User: How can a nanobody grip a mostly helical surface where exposed hydrophobic side chains lie among charged arginines? The target is a HEPN domain-containing protein from Alphaproteobacteria.

Target sequence: MAEAYNQSALRHYFDSEKLADLGRFDNAGHLIGFAAECALKHAFAIMEPVNSPRVHLPDLANALLKHVKSRNSQETALRNLLAQTKGGFFDDWRVAARYEIDGLVDQATYRKWRGLAQRAIGAAGLRP

Starting nanobody: EVQLVESGGGLVQAGGSLRLSCVASGITISDDVMAWYRQPPGNERDWVATIDDEGTYYADSVKGRFTVSRDNAKNTLYLQMNSLEPEDTATYYCWDLNKDIWGQGTLVTVSS

Folding the sequences together gives this model.
């Protein structure tokens, strides 16, 4: 369980960067949201296994803040990230964006999401 | 050429201190999420500490004993390790998460 989210977070992150290098920001943006999501699920599943919410960002971040207690340093750091993100953690990201036309995600939007994902991955204690 | 080079490892008595350095060349690390990892002999690589623009984060096993920091003018990441225990024995690696670049590692051996 936790190992699958660990590997998936890193795979989605690095694949998103390859797509972004090619200027393909719609799919890069989609993957970067899943990378952040997997990092959160890994960190909270390791510390509170079996009780991760079955939702996607942004609702996942709100559910974690509302329903999951911090038990260790990783969870504390991640909850602070979620609570302190100006404008909400991935609040403008949607899983349904995969049905949208090309050109809806620009480089600036991707870089904003990437920065949040990088912080989540960095604080999640992943094993690369 | 892009690389991260760790140094400062060695043999130290339990209760002692060491400071590890990770010098970056060919890239600038000041805006990146940087991390220290360690691999104990015969074990998986474990997370130790992370630094980003918002703060520092530590694995519970090292919190209060280790401090991660960076000197942007020297393009260098540091790990100050105090109150070392035999369980801290490992090869220590630095990782630039943004660029997916690892150093080759520096060995720390803590004897009782």
């Amino acid at each position: 369980m936790a190992e699958a989210y660990n590997q998936s977070a890193l795979r989605h992150y690095f694949d998103s960067e390859k797509l972004a290098d090619l200027g393909r920001f719609d799919n890069a943006g989609h993957l970067i949201g899943f990378a952040a999501e997997c990092a959160l699920k890994h960190a909270f599943a390791i510390m509170e296994p079996v009780n991760s919410p079955r939702v996607h960002l942004p609702d996942l971040a709100n559910a974690l803040l509302k329903h999951v207690k911090s038990r260790n340093s990783q969870e504390t750091a991640l909850r602070n990230l979620l609570a302190q993100t100006k404008g909400g953690f991935f609040d403008d990201w949607r899983v349904a964006a995969r049905y949208e036309i090309d050109g809806l995600v620009d480089q600036a939007t991707y870089r904003k999401w990437r920065g949040l994902a990088q912080r989540a991955i960095g604080a999640a204690g992943l094993r690369p | 050429e892009v690389q991260l080079v760790e140094s400062g490892g060695g043999l130290v008595q339990a209760g002692g201190s060491l400071r590890l350095s990770c010098v970056a060349s060919g890239i600038t690390i000041s805006d990146d999420v940087m991390a220290w990892y360690r691999q104990p002999p015969g074990n998986e690589r474990d997370w130790v500490a992370t630094i980003d623009d918002e703060g520092t984060y530590y694995a519970d096993s090292v919190k209060g004993r280790f401090t991660v920091s960076r000197d942007n003018a020297k393009n260098t990441l540091y790990l100050q390790m105090n109150s070392l225990e035999p369980e801290d024995t490992a090869t220590y690696y630095c990782w630039d998460l943004n660029k997916d670049i690892w150093g080759q590692g520096t060995l720390v051996t803590v004897s009782s």

Expert: It has to cover the nonpolar patches while leaving charged groups either solvated or paired. All structures and outcomes here come from computation, not experiment. Numbering runs sequentially along each chain, without an antibody scheme.

In the starting model, the binder's CDR3 lies against target Y13 and F14, CDR1 touches target Q118, and CDR2 meets target R119, G122 and A123. Framework aromatics cover the target loop from G125 to P128.

User: What happens with T50E+Y58H+L97N in the binder?

Expert: This mutant scores far below the starting design, which stays the parent sequence. Originally, T50 hydrogen bonds to the backbone of target G122, Y58 grazes target S73, and L97 rests against target Y13, Q118 and I121. The mutant has no reliable pose. Burying a charge or losing leucine's nonpolar surface could each be responsible.

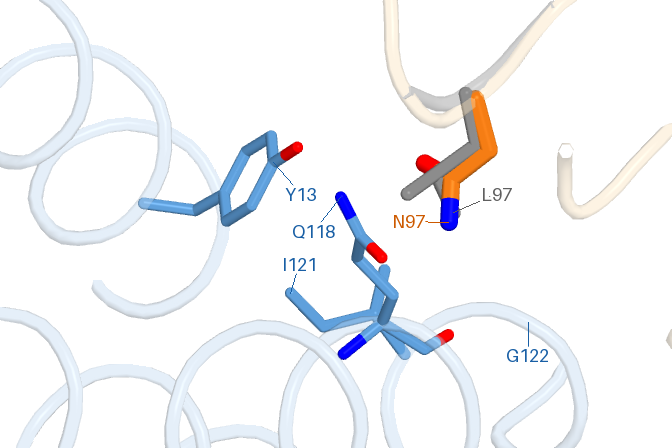
L97N overlaid on the earlier pose, with the old side chain gray, the new one orange, and target Y13, Q118, I121 and G122 blue. The close-ups each come from a single predicted structure, whose polar contacts are dashed; the text follows the consensus of the predictions, so the two can differ.

User: And V33Q, in CDR1?

Expert: The modelled interaction gets much weaker. Valine sits against target Q118, whereas the mutant cannot be placed with confidence. A longer, polar side chain may not fit there.

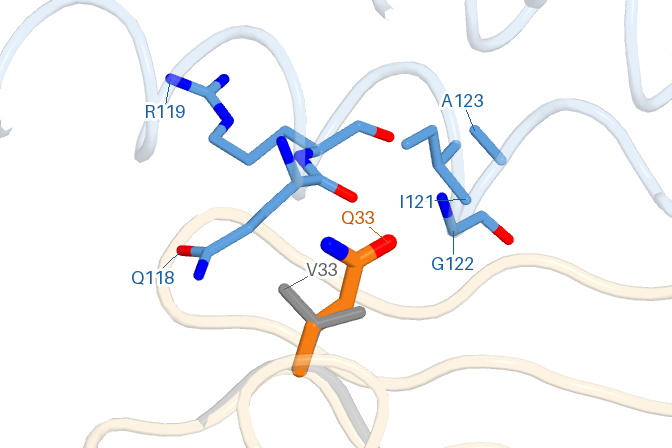
V33Q overlaid on the earlier pose, near target Q118, R119 and G122.

User: What does N98K do in CDR3?

Expert: It scores far below the parent sequence. N98 hydrogen bonds to target Y13 through its backbone, which lysine could also do, so that contact does not explain why the pose becomes uncertain.

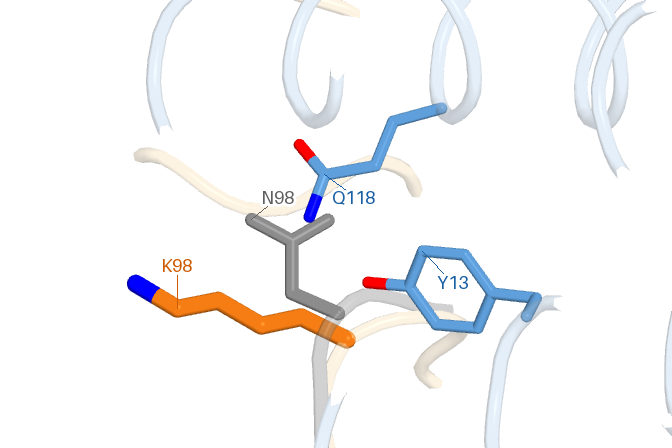
N98K with target Y13 and Q118.

User: How about E54P, in CDR2?

Expert: The modelled interaction weakens sharply. E54 lies against target R119, and no dependable pose emerges with proline. It removes a negative charge beside arginine and restricts the backbone, either of which might matter.

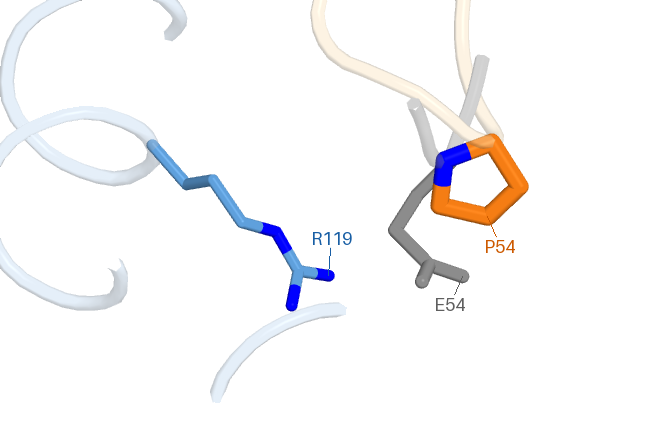
E54P superimposed on the earlier pose, beside target R119.

User: What about D52N?

Expert: It falls far below the parent sequence. D52 in CDR2 forms a salt bridge with target R119, and the mutant has no clear placement. Asparagine is similar in size but neutral, which suggests that the charge matters in this parent.

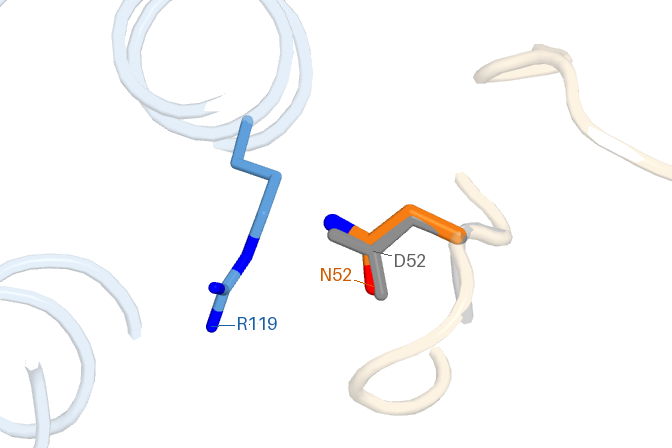
D52N overlaid on the earlier pose, with target R119.

User: And D52Y+Y58L+W95G?

Expert: The modelled interaction becomes far weaker. These replacements remove the acid paired with target R119, the ring brushing target S73, and the CDR3 tryptophan covering target F14 and P128. The resulting pose is unreliable, and their effects cannot be separated.

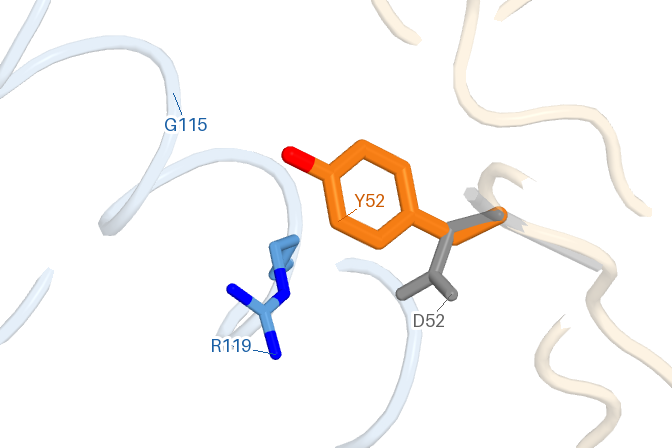
D52Y superimposed on the earlier pose, near target G115 and R119.

User: How does N98S fare?

Expert: It scores below the parent sequence. The backbone hydrogen bond to target Y13 gives way to a hydrogen bond with target Q118. The small serine may let the loop settle differently, and the new bond apparently does not compensate.

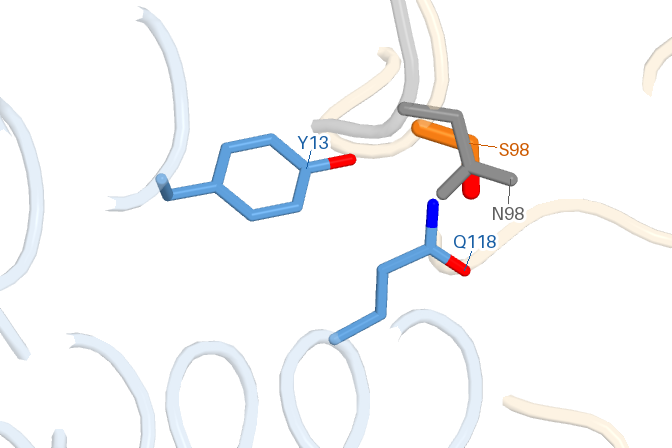
N98S with target Y13 and Q118.

User: What comes of D52E+E54D+Y57V?

Expert: A much weaker modelled interaction. In the parent, both acids meet target R119, and Y57 covers target A77 and A123. The mutant keeps its charges but lacks a trustworthy pose, so the reach of the acids or the breadth of the ring may count.

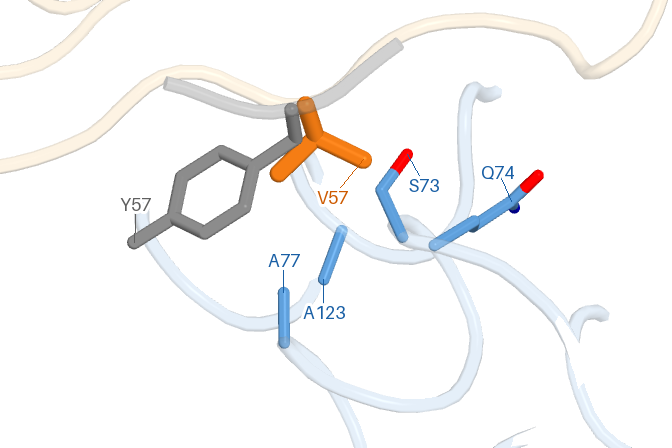
Y57V with target S73, Q74, A77 and A123.

User: And T50I+Y57L+Y58K, all in CDR2?

Expert: This mutant scores far below the parent sequence. Isoleucine lacks the hydroxyl that threonine can offer the backbone of target G122. The rings beside target A77, A123 and S73 also disappear. With the new contacts uncertain, no single replacement can be blamed.

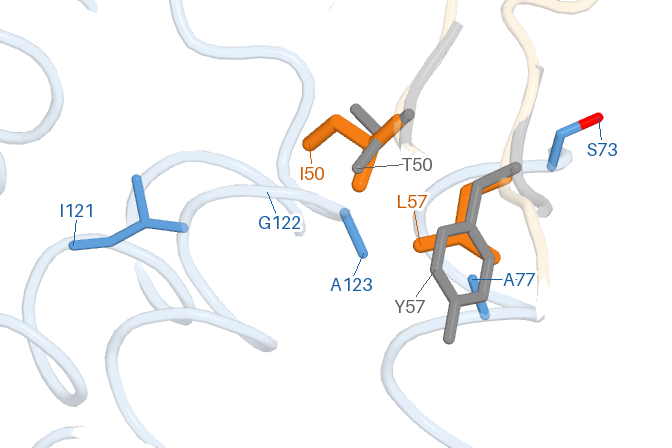
Y57L and T50I overlaid on the earlier pose, near target A77, G122 and A123.

User: What does D100I do?

Expert: It makes the modelled interaction much weaker. D100 in CDR3 leans on target F14. Isoleucine would seem a reasonable neighbour for that ring, yet no firm pose results, and the contacts do not explain why.

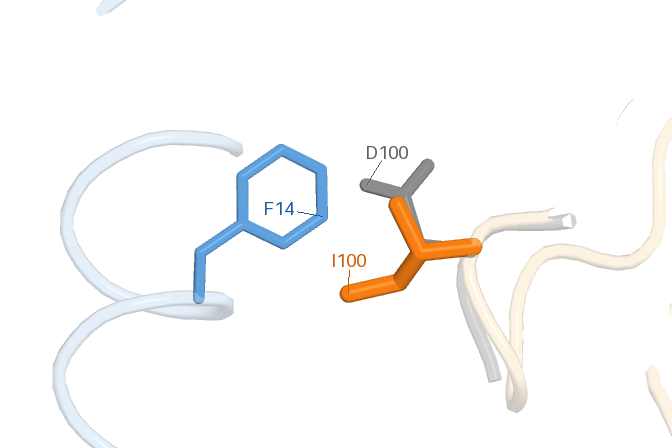
D100I beside target F14.

User: How about Y57R?

Expert: It scores far below the parent sequence. Tyrosine lies across target A77 and A123, while the arginine mutant finds no convincing placement. Two alanine methyl groups probably suit a broad ring better than a flexible, charged chain.

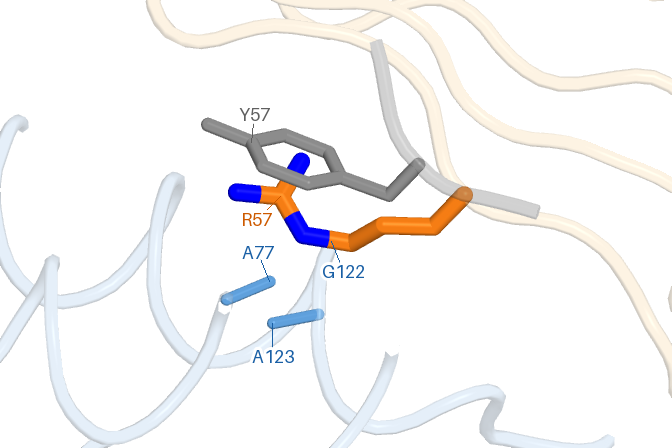
Y57R with target A77, G122 and A123.

User: And Y58S+N98L+D100W?

Expert: The modelled interaction gets far weaker. The original residues touch target S73, Y13 and F14 respectively, and their successors cannot be located reliably. Extra hydrophobic bulk may disturb CDR3, although Y58S could contribute too.

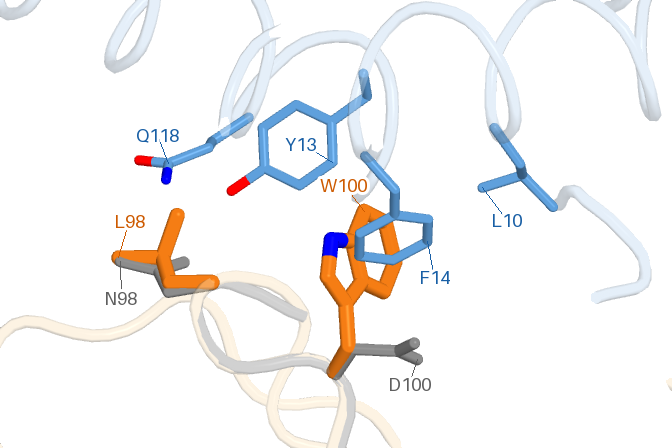
D100W and N98L superimposed on the earlier pose, with target L10, Y13, F14 and Q118.

User: What about E54F+Y57L+L97F?

Expert: It lands far below the parent sequence, still the starting design. The replacements alter the acid beside target R119, the ring over target A77 and A123, and the leucine against target Y13, Q118 and I121. Poor shape matching is plausible, but there is no credible pose to show it.

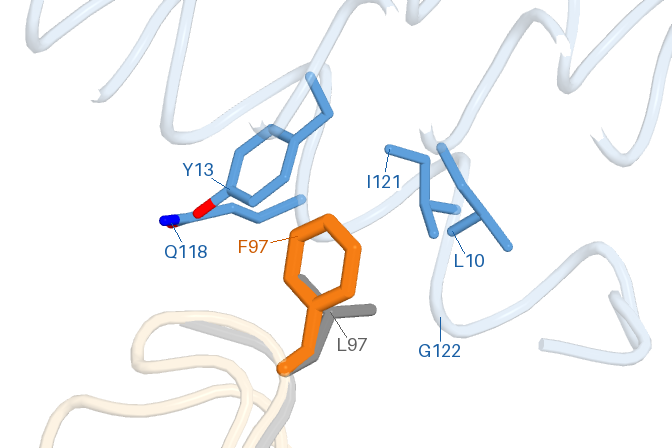
L97F overlaid on the earlier pose, near target Y13, Q118 and I121.

User: What does G55F do in CDR2?

Expert: The modelled interaction gets stronger, and this mutant becomes the parent sequence. Glycine has no consistent target contact, whereas phenylalanine reaches target Q84. Binder V33 and D52 gain packing against target R119 as E54 loses it, and L97 loses contact with target Y13. The benefit may come from the ring's added surface, the accompanying rearrangement, or both.

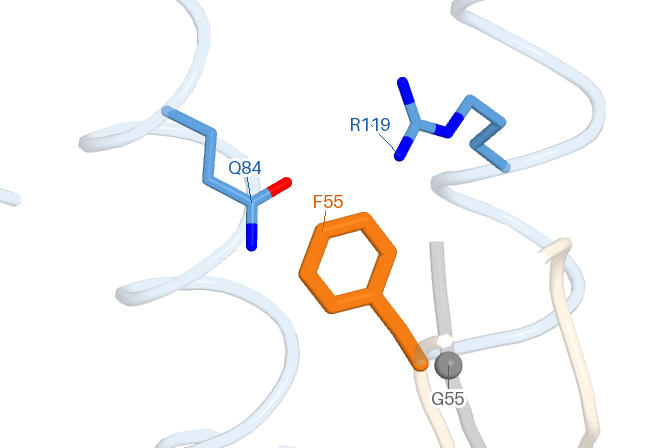
G55F with target Q84 and R119.

User: How does D32N+D53E+D100Q fare on that background?

Expert: It scores above the G55F parent, and all three replacements are carried forward. Where D100 only rests on target F14, Q100 also packs against target L10 and hydrogen bonds to its backbone. Glutamine is longer than aspartate and, unlike isoleucine, has a side chain that can hydrogen bond. N32 just brushes target Q118, and position 53 has no lasting contact before or after.

Elsewhere, binder D31 gains a salt bridge and a backbone hydrogen bond with target R114. F55 now lies against target R119, while V33 and D52 lose that packing, and T50 loses its hydrogen bond to target G122. Q100 is a plausible contributor, but the gain belongs to the set.

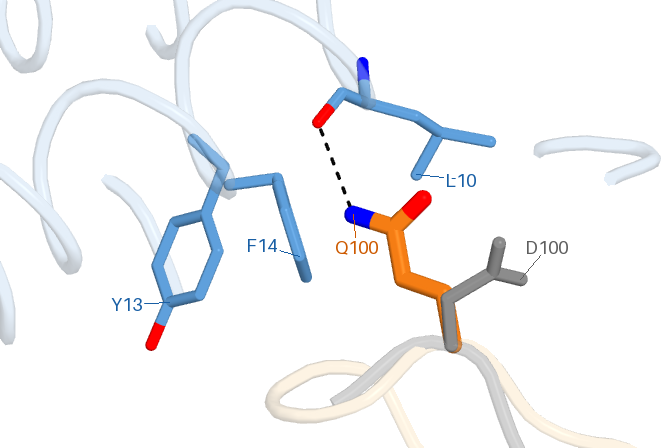
D100Q with target L10, Y13 and F14, the old binder overlaid on the new pose.

User: And L97F alone in this parent?

Expert: The modelled interaction gets much weaker, so leucine stays. Here L97 fits against target Y13 and I121, and phenylalanine leaves the pose unresolved. Both earlier mutants altering this position carry other replacements, but this one isolates it, suggesting a space suited to leucine's branched shape and too tight for a rigid ring.

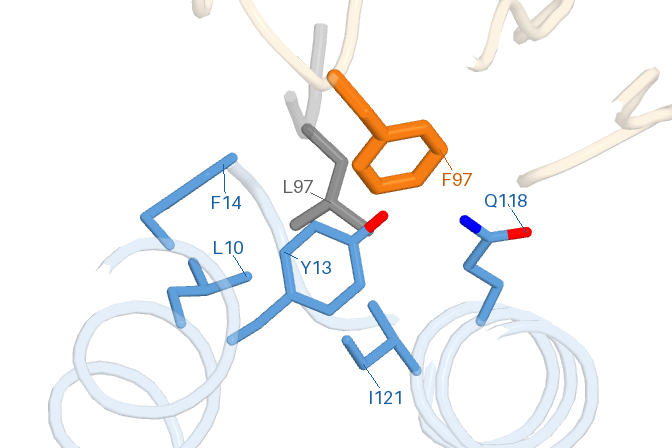
L97F with target L10, Y13, F14, Q118 and I121.

User: Which design is best overall?

Expert: The one carrying D32N+D53E+G55F+D100Q, which scores far above the start and has a confidently predicted interface.

Final sequence: EVQLVESGGGLVQAGGSLRLSCVASGITISDNVMAWYRQPPGNERDWVATIDEEFTYYADSVKGRFTVSRDNAKNTLYLQMNSLEPEDTATYYCWDLNKQIWGQGTLVTVSS

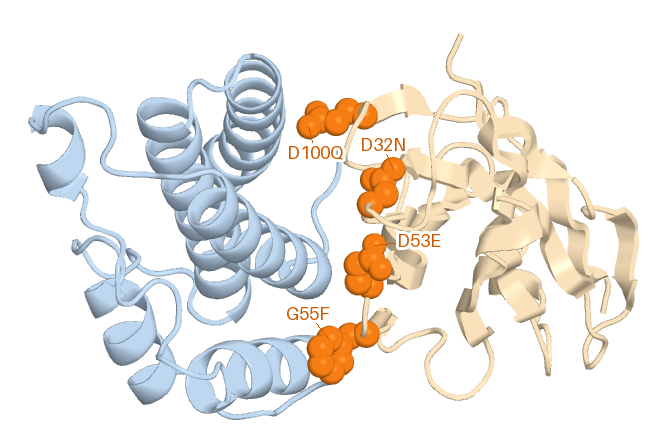
The whole final complex, with the target pale blue, the binder pale orange, and side chains that differ from the start as orange spheres.

User: What does this target want from a binder?

Expert: The predictions favor closely fitted nonpolar contacts: compact V33 against target Q118, L97 against target Y13 and I121, and aromatic Y57 over target A77, G122 and A123. They also favor a ring at binder position 55, which ends up against target R119. Binder Y37, W95 and W102 surround target P128, and W47 covers target Q74 and G125, though none of these is varied alone.

Around that core, the favored design uses polar partners. Acidic D31 pairs with target R111 and R114, N98 hydrogen bonds to target Y13 and R114, Q100 to the backbone of target L10, and D60 to target S73.

The predictions argue against glutamine at binder position 33, proline at 54, arginine at 57, phenylalanine at 97, lysine or serine at 98, and isoleucine at 100. D52N is also disfavored in the starting design, although the D52 salt bridge is not among the final contacts. Broadly, they favor preserving the fitted core and adding contacts around it.